# Nanobody design against invertebrate-type lysozyme

The target is invertebrate-type lysozyme from Ruditapes philippinarum.

Target sequence: FAPGMVSQKCLLCMCKLESGGCKPIGCRMDVGSLSCGYFQIKQPYWIDCGKPGKDWKSCSNDINCSSKCVQQYMKRYATHYRCPLNCEGFAREHNGGPNGCHSSRTLKYWELLQKIPGCKGVKFS

Starting nanobody, numbered sequentially along the chain: EVQLVESGGGVVQPGGSLRLSCAASGFTFSDASMYWYRQAAGIERELIASILWFGATDYVKSVKGRFTISRDNSENTMYLQMNSLRAEDTGLYYCAKPKGYTTRLLEIPEEEFGYWGQGTLVTVSS

All structures and binding outcomes here are computed predictions, and none has been measured.

## 1. Tyr101His/Ile108Val/Glu112Asp/Gly114Leu

Given Tyr101His/Ile108Val/Glu112Asp/Gly114Leu, the mutant is expected to bind far worse than the starting design, which remains the incumbent. Of these CDR3 residues, only Tyr101 has steady contacts beforehand, hydrogen-bonding to the target backbone at Leu17 and Gly20 and lying against target Ser19, Gly20 and Arg28. Its replacement is the natural suspect, but the mutant cannot be placed reliably and no edit is isolated.

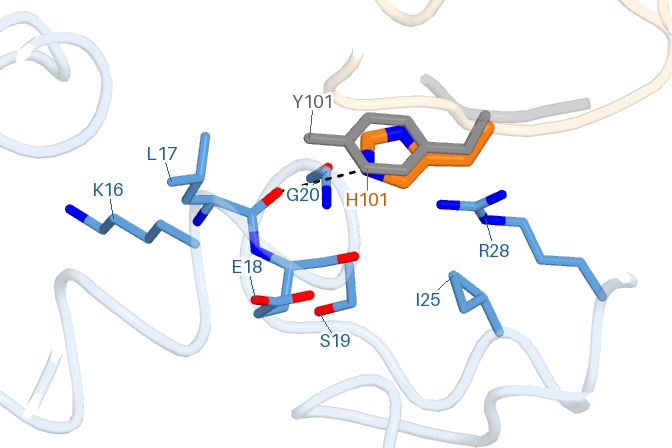
Tyr101His, with the old side chain gray, the new one orange, and target residues including Leu17, Gly20 and Arg28 blue. The close-ups each come from a single predicted structure, whose polar contacts are dashed; the description keeps to bonds found in a majority of the models.

## 2. Asp31Glu/Ser33Asn/Gly100Asp/Glu107Asp

Asp31Glu/Ser33Asn/Gly100Asp/Glu107Asp is predicted to make the nanobody a stronger binder than the incumbent. In CDR3, Gly100 only grazes target Arg28, whereas Asp100 rests against it and forms a salt bridge. In CDR1, Glu31 keeps the bridge to target Lys23. Binder positions 33 and 107 still lack steady contacts, and Tyr101 loses its hydrogen bond to target Gly20. The new charge pair is the likeliest source of the gain, though it is not tested alone. All four edits carry forward.

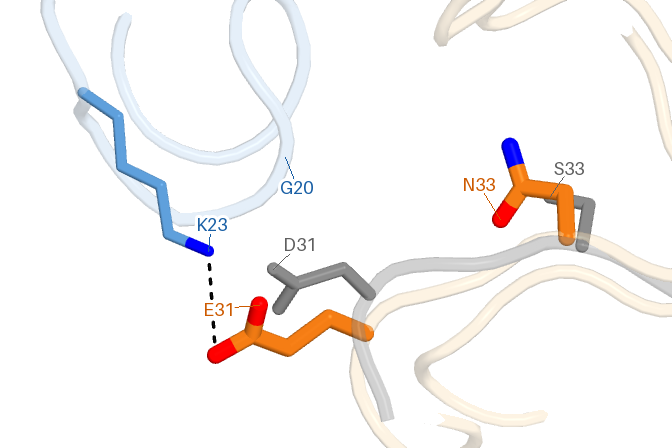
Asp31Glu/Ser33Asn with target Gly20 and Lys23.

## 3. Glu31Gln/Tyr101Asn

In a word, the prediction for Glu31Gln/Tyr101Asn is worse, and by a wide margin. Gln31 reduces the salt bridge with target Lys23 to a hydrogen bond. Asn101 bonds through its backbone to target Arg28, but gives up tyrosine's hydrogen bond to target Leu17 and its packing over target Glu18, Ser19, Gly20 and Ile25. Either edit could account for the drop, and neither is kept.

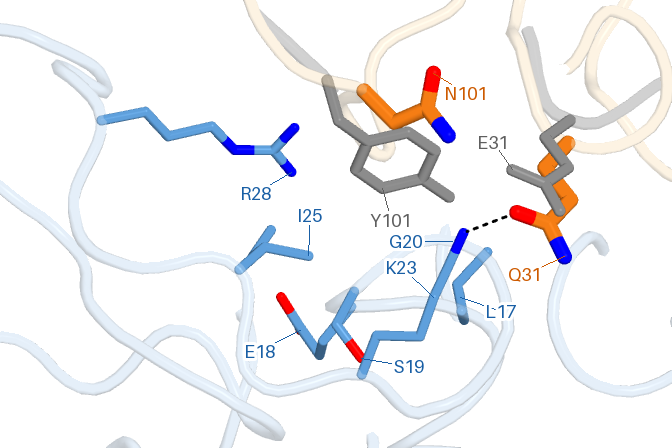
Glu31Gln/Tyr101Asn with target Leu17, Lys23 and Arg28.

## 4. Asp100Gly/Tyr101His/Ile108Leu/Glu110Leu

Applied to the incumbent, Asp100Gly/Tyr101His/Ile108Leu/Glu110Leu strongly disfavors predicted binding. No dependable pose emerges. The edits remove both the acid paired with target Arg28 and the neighboring tyrosine, which probably matters more than the changes at binder positions 108 and 110, where there is no steady contact to lose. The incumbent stands.

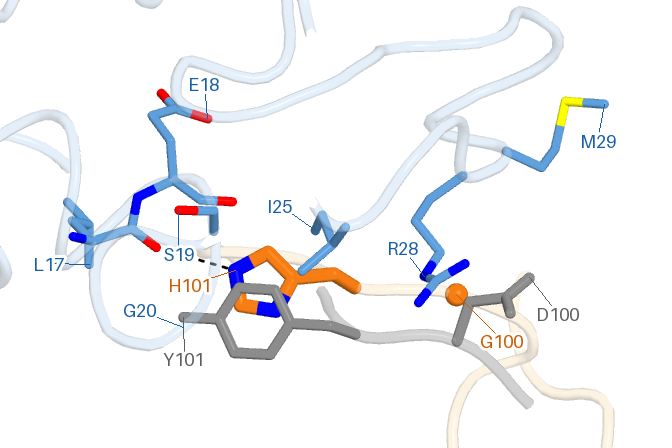
Asp100Gly/Tyr101His with target Leu17, Gly20 and Arg28.

## 5. Trp53Asn/Tyr101Ser

With Trp53Asn/Tyr101Ser, binding is expected to fall far short of the incumbent's. Trp53 in CDR2 and Tyr101 both cover target Gly20, whose lack of a side chain lets flat rings approach the backbone. Two small polar residues presumably cannot supply that surface, although the mutant's placement is too uncertain to show it. Both edits are dropped.

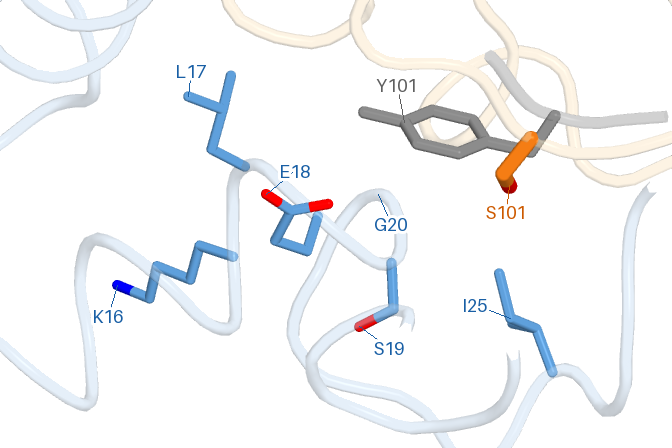
Tyr101Ser with target Lys16 through Gly20 and Ile25.

## 6. Tyr101His/Thr103His

Tyr101His/Thr103His is predicted to leave binding about as strong as the incumbent's. His101 hydrogen-bonds to the target backbone at Leu17, Glu18 and Gly20. His103 keeps threonine's contact with target Leu17 and also reaches target Tyr109, while binder Glu112 comes near the like-charged target Asp30. Gains and losses may cancel, so the tie does not show that either edit is harmless alone. The incumbent stays.

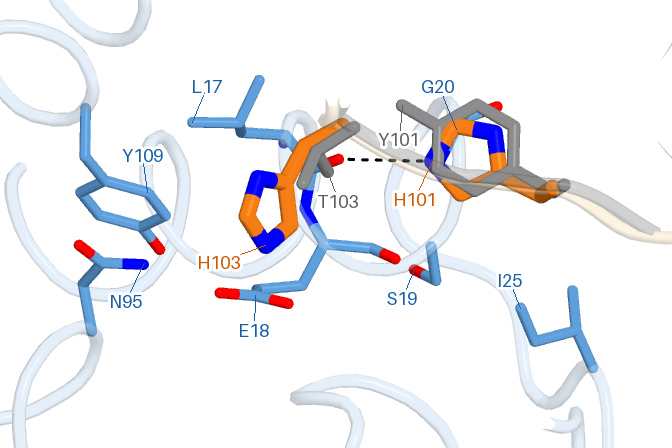
Tyr101His/Thr103His with target Leu17, Glu18, Gly20 and Tyr109.

## 7. Trp53Tyr/Tyr101Asn

The one-word forecast for Trp53Tyr/Tyr101Asn is worse. Tyr53 still covers target Gly20, and Asn101 hydrogen-bonds to target Gly20 and Arg28. However, position 101 no longer lies against target Glu18, Ser19 or Ile25, and binder Phe54 and Leu105 lose contact with target Leu17 and Leu112, respectively. New hydrogen bonds seem not to repay the lost packing, and the edits are set aside.

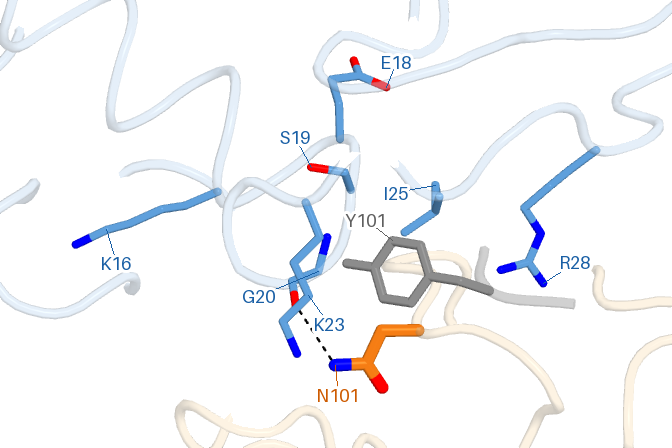
Tyr101Asn with target Gly20, Ile25 and Arg28.

## 8. Phe54Arg/Arg104Leu

On the incumbent, Phe54Arg/Arg104Leu sharply weakens modelled binding. Phe54 in CDR2 normally sits on a largely nonpolar patch of target Leu17, Leu112, Lys115 and Ile116, an unlikely home for a positive charge. Leucine at CDR3 position 104 cannot replace arginine's salt bridge with target Asp30. The resulting pose is unreliable, and the mutant is discarded.

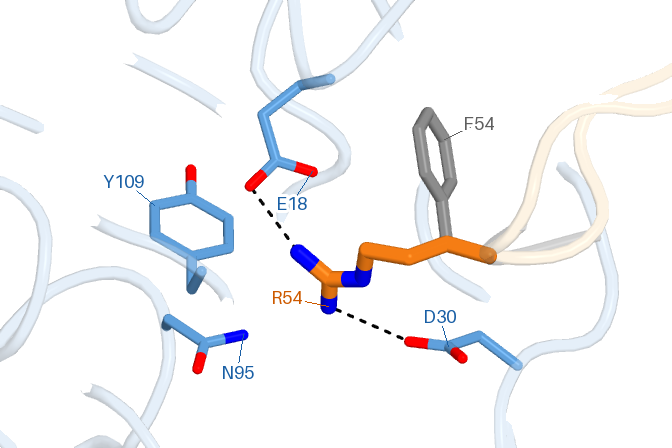
Phe54Arg, with the old binder laid onto the new pose, near target Glu18, Asp30, Asn95 and Tyr109.

## 9. Leu52Ile/Phe54Gln/Tyr101Glu/Arg104Asn

Given Leu52Ile/Phe54Gln/Tyr101Glu/Arg104Asn, the mutant is expected to trail far behind the incumbent. It reshapes the CDR2 residue touching target Leu112, swaps two interface rings for polar side chains and removes the charge facing target Asp30. With so much changed and no trustworthy pose, the loss cannot be apportioned. Nothing carries forward.

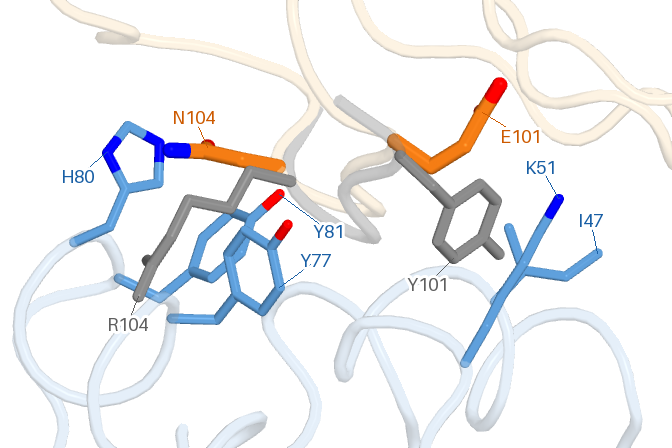
Tyr101Glu/Arg104Asn, with the old binder laid onto the new pose, near target Lys51, Tyr77, His80 and Tyr81.

## 10. Phe54Trp/Arg104Leu

Phe54Trp/Arg104Leu is predicted to render the binder much weaker than the incumbent. Position 54 stays aromatic but grows, and target Asp30 again loses its arginine partner. Either change might explain why the mutant finds no convincing placement, and neither is retained.

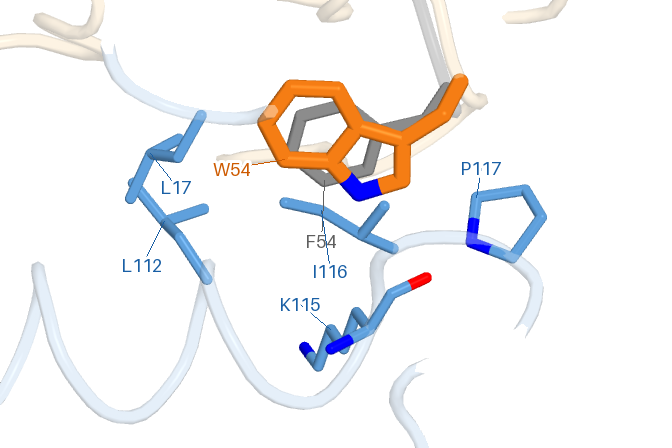
Phe54Trp with target Leu17, Leu112, Lys115, Ile116 and Pro117.

## 11. Phe54Asp/Thr103Trp

Summed up briefly, Phe54Asp/Thr103Trp is computed to be far worse. Aspartate would bring a charge to the nonpolar patch under Phe54, and tryptophan adds considerable bulk beside target Leu17. The pose is uncertain, so whether position 103 could hold tryptophan alone remains open. The incumbent is unchanged.

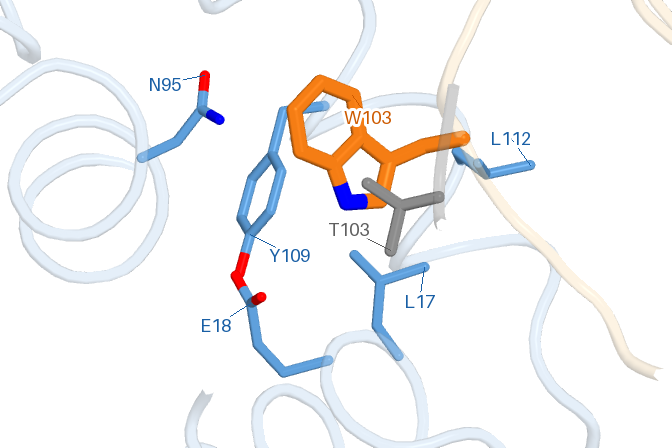
Thr103Trp with target Leu17, Glu18, Asn95 and Tyr109.

## 12. Glu112Trp

Applied to the incumbent, Glu112Trp is roughly neutral for predicted binding. Binder Glu112 only brushes target Met29, while the tryptophan leans on target Asp30. Elsewhere, Phe54 loses contact with target Leu112. The edited position appears peripheral, and the edit is not adopted.

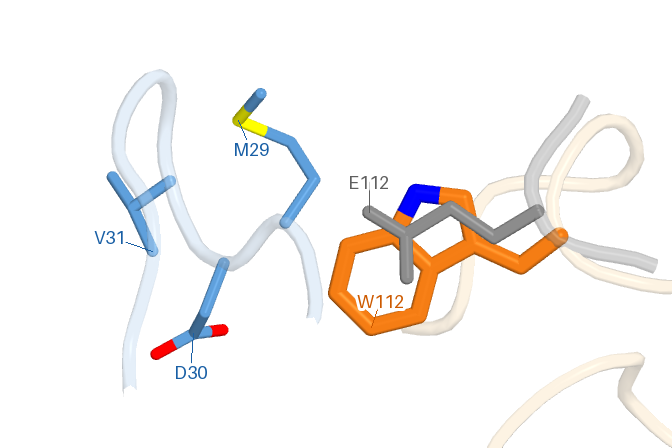
Glu112Trp with target Met29, Asp30 and Val31.

## 13. Thr103Leu

Given Thr103Leu, the mutant is expected to surpass the incumbent in binding. Threonine touches only target Leu17, whereas leucine reaches target Glu18 as well. This lone edit earns the credit, probably because a longer, nonpolar side chain fills the space against the target helix more fully. Leu103 joins the incumbent.

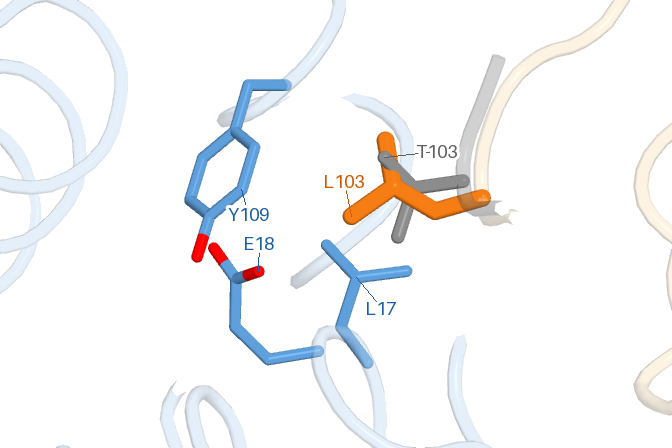
Thr103Leu with target Leu17, Glu18 and Tyr109.

## 14. Leu103Asn/Arg104Ile

Leu103Asn/Arg104Ile is predicted to make binding weaker than the incumbent's. Asn103 retains target Leu17 but loses target Glu18, and Ile104 trades the salt bridge with target Asp30 for glancing contact. A new bridge from binder Asp58 to target Lys108 apparently cannot compensate. Neither edit is isolated or kept.

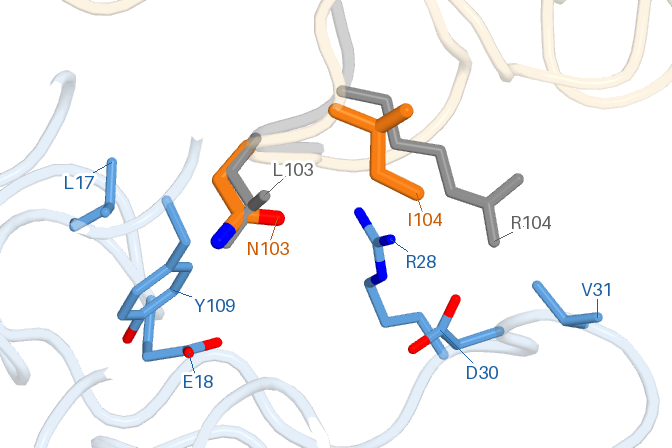
Leu103Asn/Arg104Ile with target Leu17, Glu18, Arg28 and Asp30.

## 15. Asp100Glu/Leu103Tyr

In a word, the prediction for Asp100Glu/Leu103Tyr is better, though only slightly. In the incumbent, Asp100 no longer holds a steady contact, and the longer Glu100 restores packing and a salt bridge with target Arg28. Tyr103 keeps leucine's contacts, adds target Tyr109 and hydrogen-bonds to target Asn95. Binder Asp58 also pairs with target Lys108, while Trp53 loses target Lys16. Either edit may supply the small gain, and both carry forward.

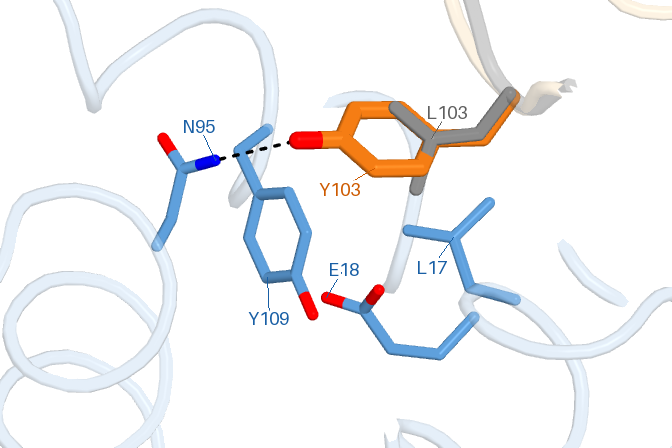
Leu103Tyr with target Leu17, Glu18, Asn95 and Tyr109.

## 16. Trp53Thr/Glu100Tyr/Tyr101Gln/Tyr103Lys

Introduced into the incumbent, Trp53Thr/Glu100Tyr/Tyr101Gln/Tyr103Lys heavily disfavors modelled binding. Three rings covering the target from Leu17 to Gly20 disappear, along with the acid facing target Arg28. This plausibly dismantles much of the interface, though there is no reliable pose to inspect. The edits are rejected.

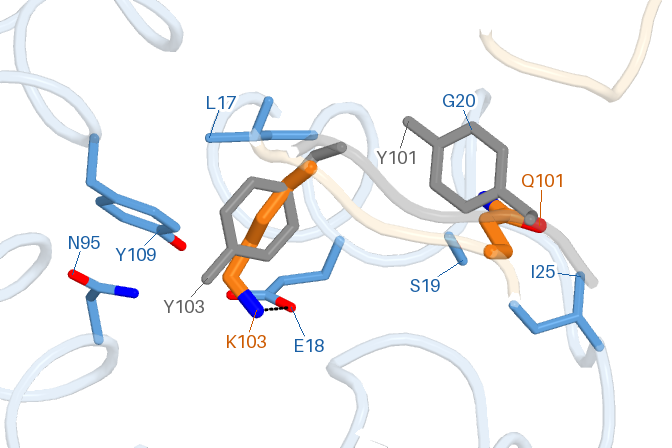
Tyr101Gln/Tyr103Lys with target Leu17, Gly20, Asn95 and Tyr109.

## 17. Tyr101His

With Tyr101His alone, binding is expected to fall far below the incumbent's. Histidine stops packing against target Glu18, yet touches target Ile25 and adds hydrogen bonds to target Glu18, Gly20 and Arg28. Binder Glu112 pairs with target Arg28 but also approaches target Asp30. These contacts do not explain so large a loss. The tie in mutant 6 suggests that histidine's effect depends on its neighbors. Tyr101 stays.

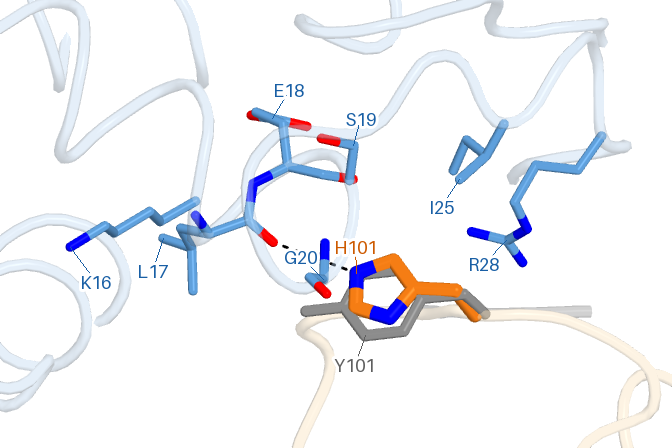
Tyr101His with target Leu17, Glu18, Gly20, Ile25 and Arg28.

## 18. Phe54Trp

Phe54Trp alone is predicted to leave the binder far weaker than the incumbent. Tryptophan keeps phenylalanine's contacts with target Leu17, Lys115, Ile116 and Pro117 and adds a hydrogen bond to the target backbone at Lys115. However, binder Leu52 loses target Leu112, and binder Arg104 nears the like-charged target Arg28, even as that residue gains binder Thr102 and Glu112 as partners. The larger ring may unsettle the surrounding fit. Phe54 stays.

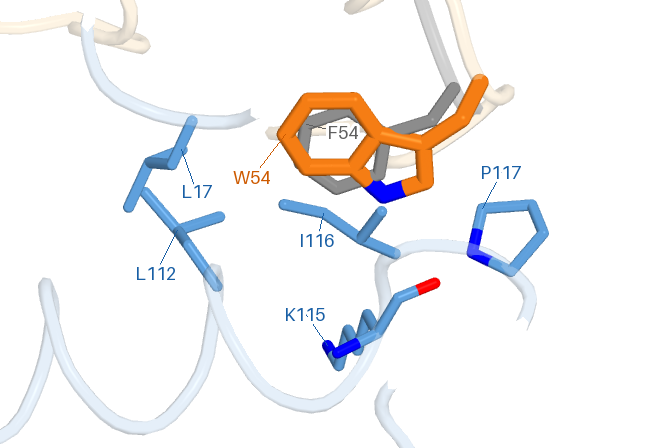
Phe54Trp with target Leu17, Leu112, Lys115, Ile116 and Pro117.

## The final design and what the target wants

The best design is mutant 15, which carries Asp31Glu/Ser33Asn/Gly100Glu/Thr103Tyr/Glu107Asp relative to the start. It is predicted to bind far better than the starting nanobody, with a confidently modelled interface.

Final sequence: EVQLVESGGGVVQPGGSLRLSCAASGFTFSEANMYWYRQAAGIERELIASILWFGATDYVKSVKGRFTISRDNSENTMYLQMNSLRAEDTGLYYCAKPKEYTYRLLDIPEEEFGYWGQGTLVTVSS

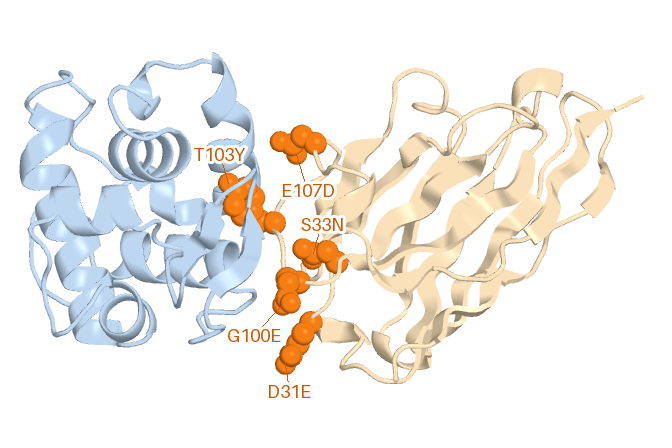
The final complex, with the target pale blue, the binder pale orange and side chains that differ from the start as orange spheres.

The predictions favor a cluster of binder rings around target residues 17 to 20: Trp53 on target Gly20, Tyr101 along the backbone of that stretch, and Phe54 against target Leu17 and Ile116. Binder position 103 favors more packing than threonine offers, with leucine helping alone and tyrosine appearing in the best design. Binder Leu52 and Leu105 add nonpolar cover for target Leu112.

Around this core, the favored models pair opposite charges: binder Glu31, Asp58, Glu100 and Arg104 meet target Lys23, Lys108, Arg28 and Asp30, respectively, although no mutant tests any one pair alone.

The predictions argue most directly against Phe54Trp and Tyr101His, each very costly alone in the best design despite added hydrogen bonds. They also disfavor every combination tried that makes binder position 54 or 101 nonaromatic or removes the positive charge at 104.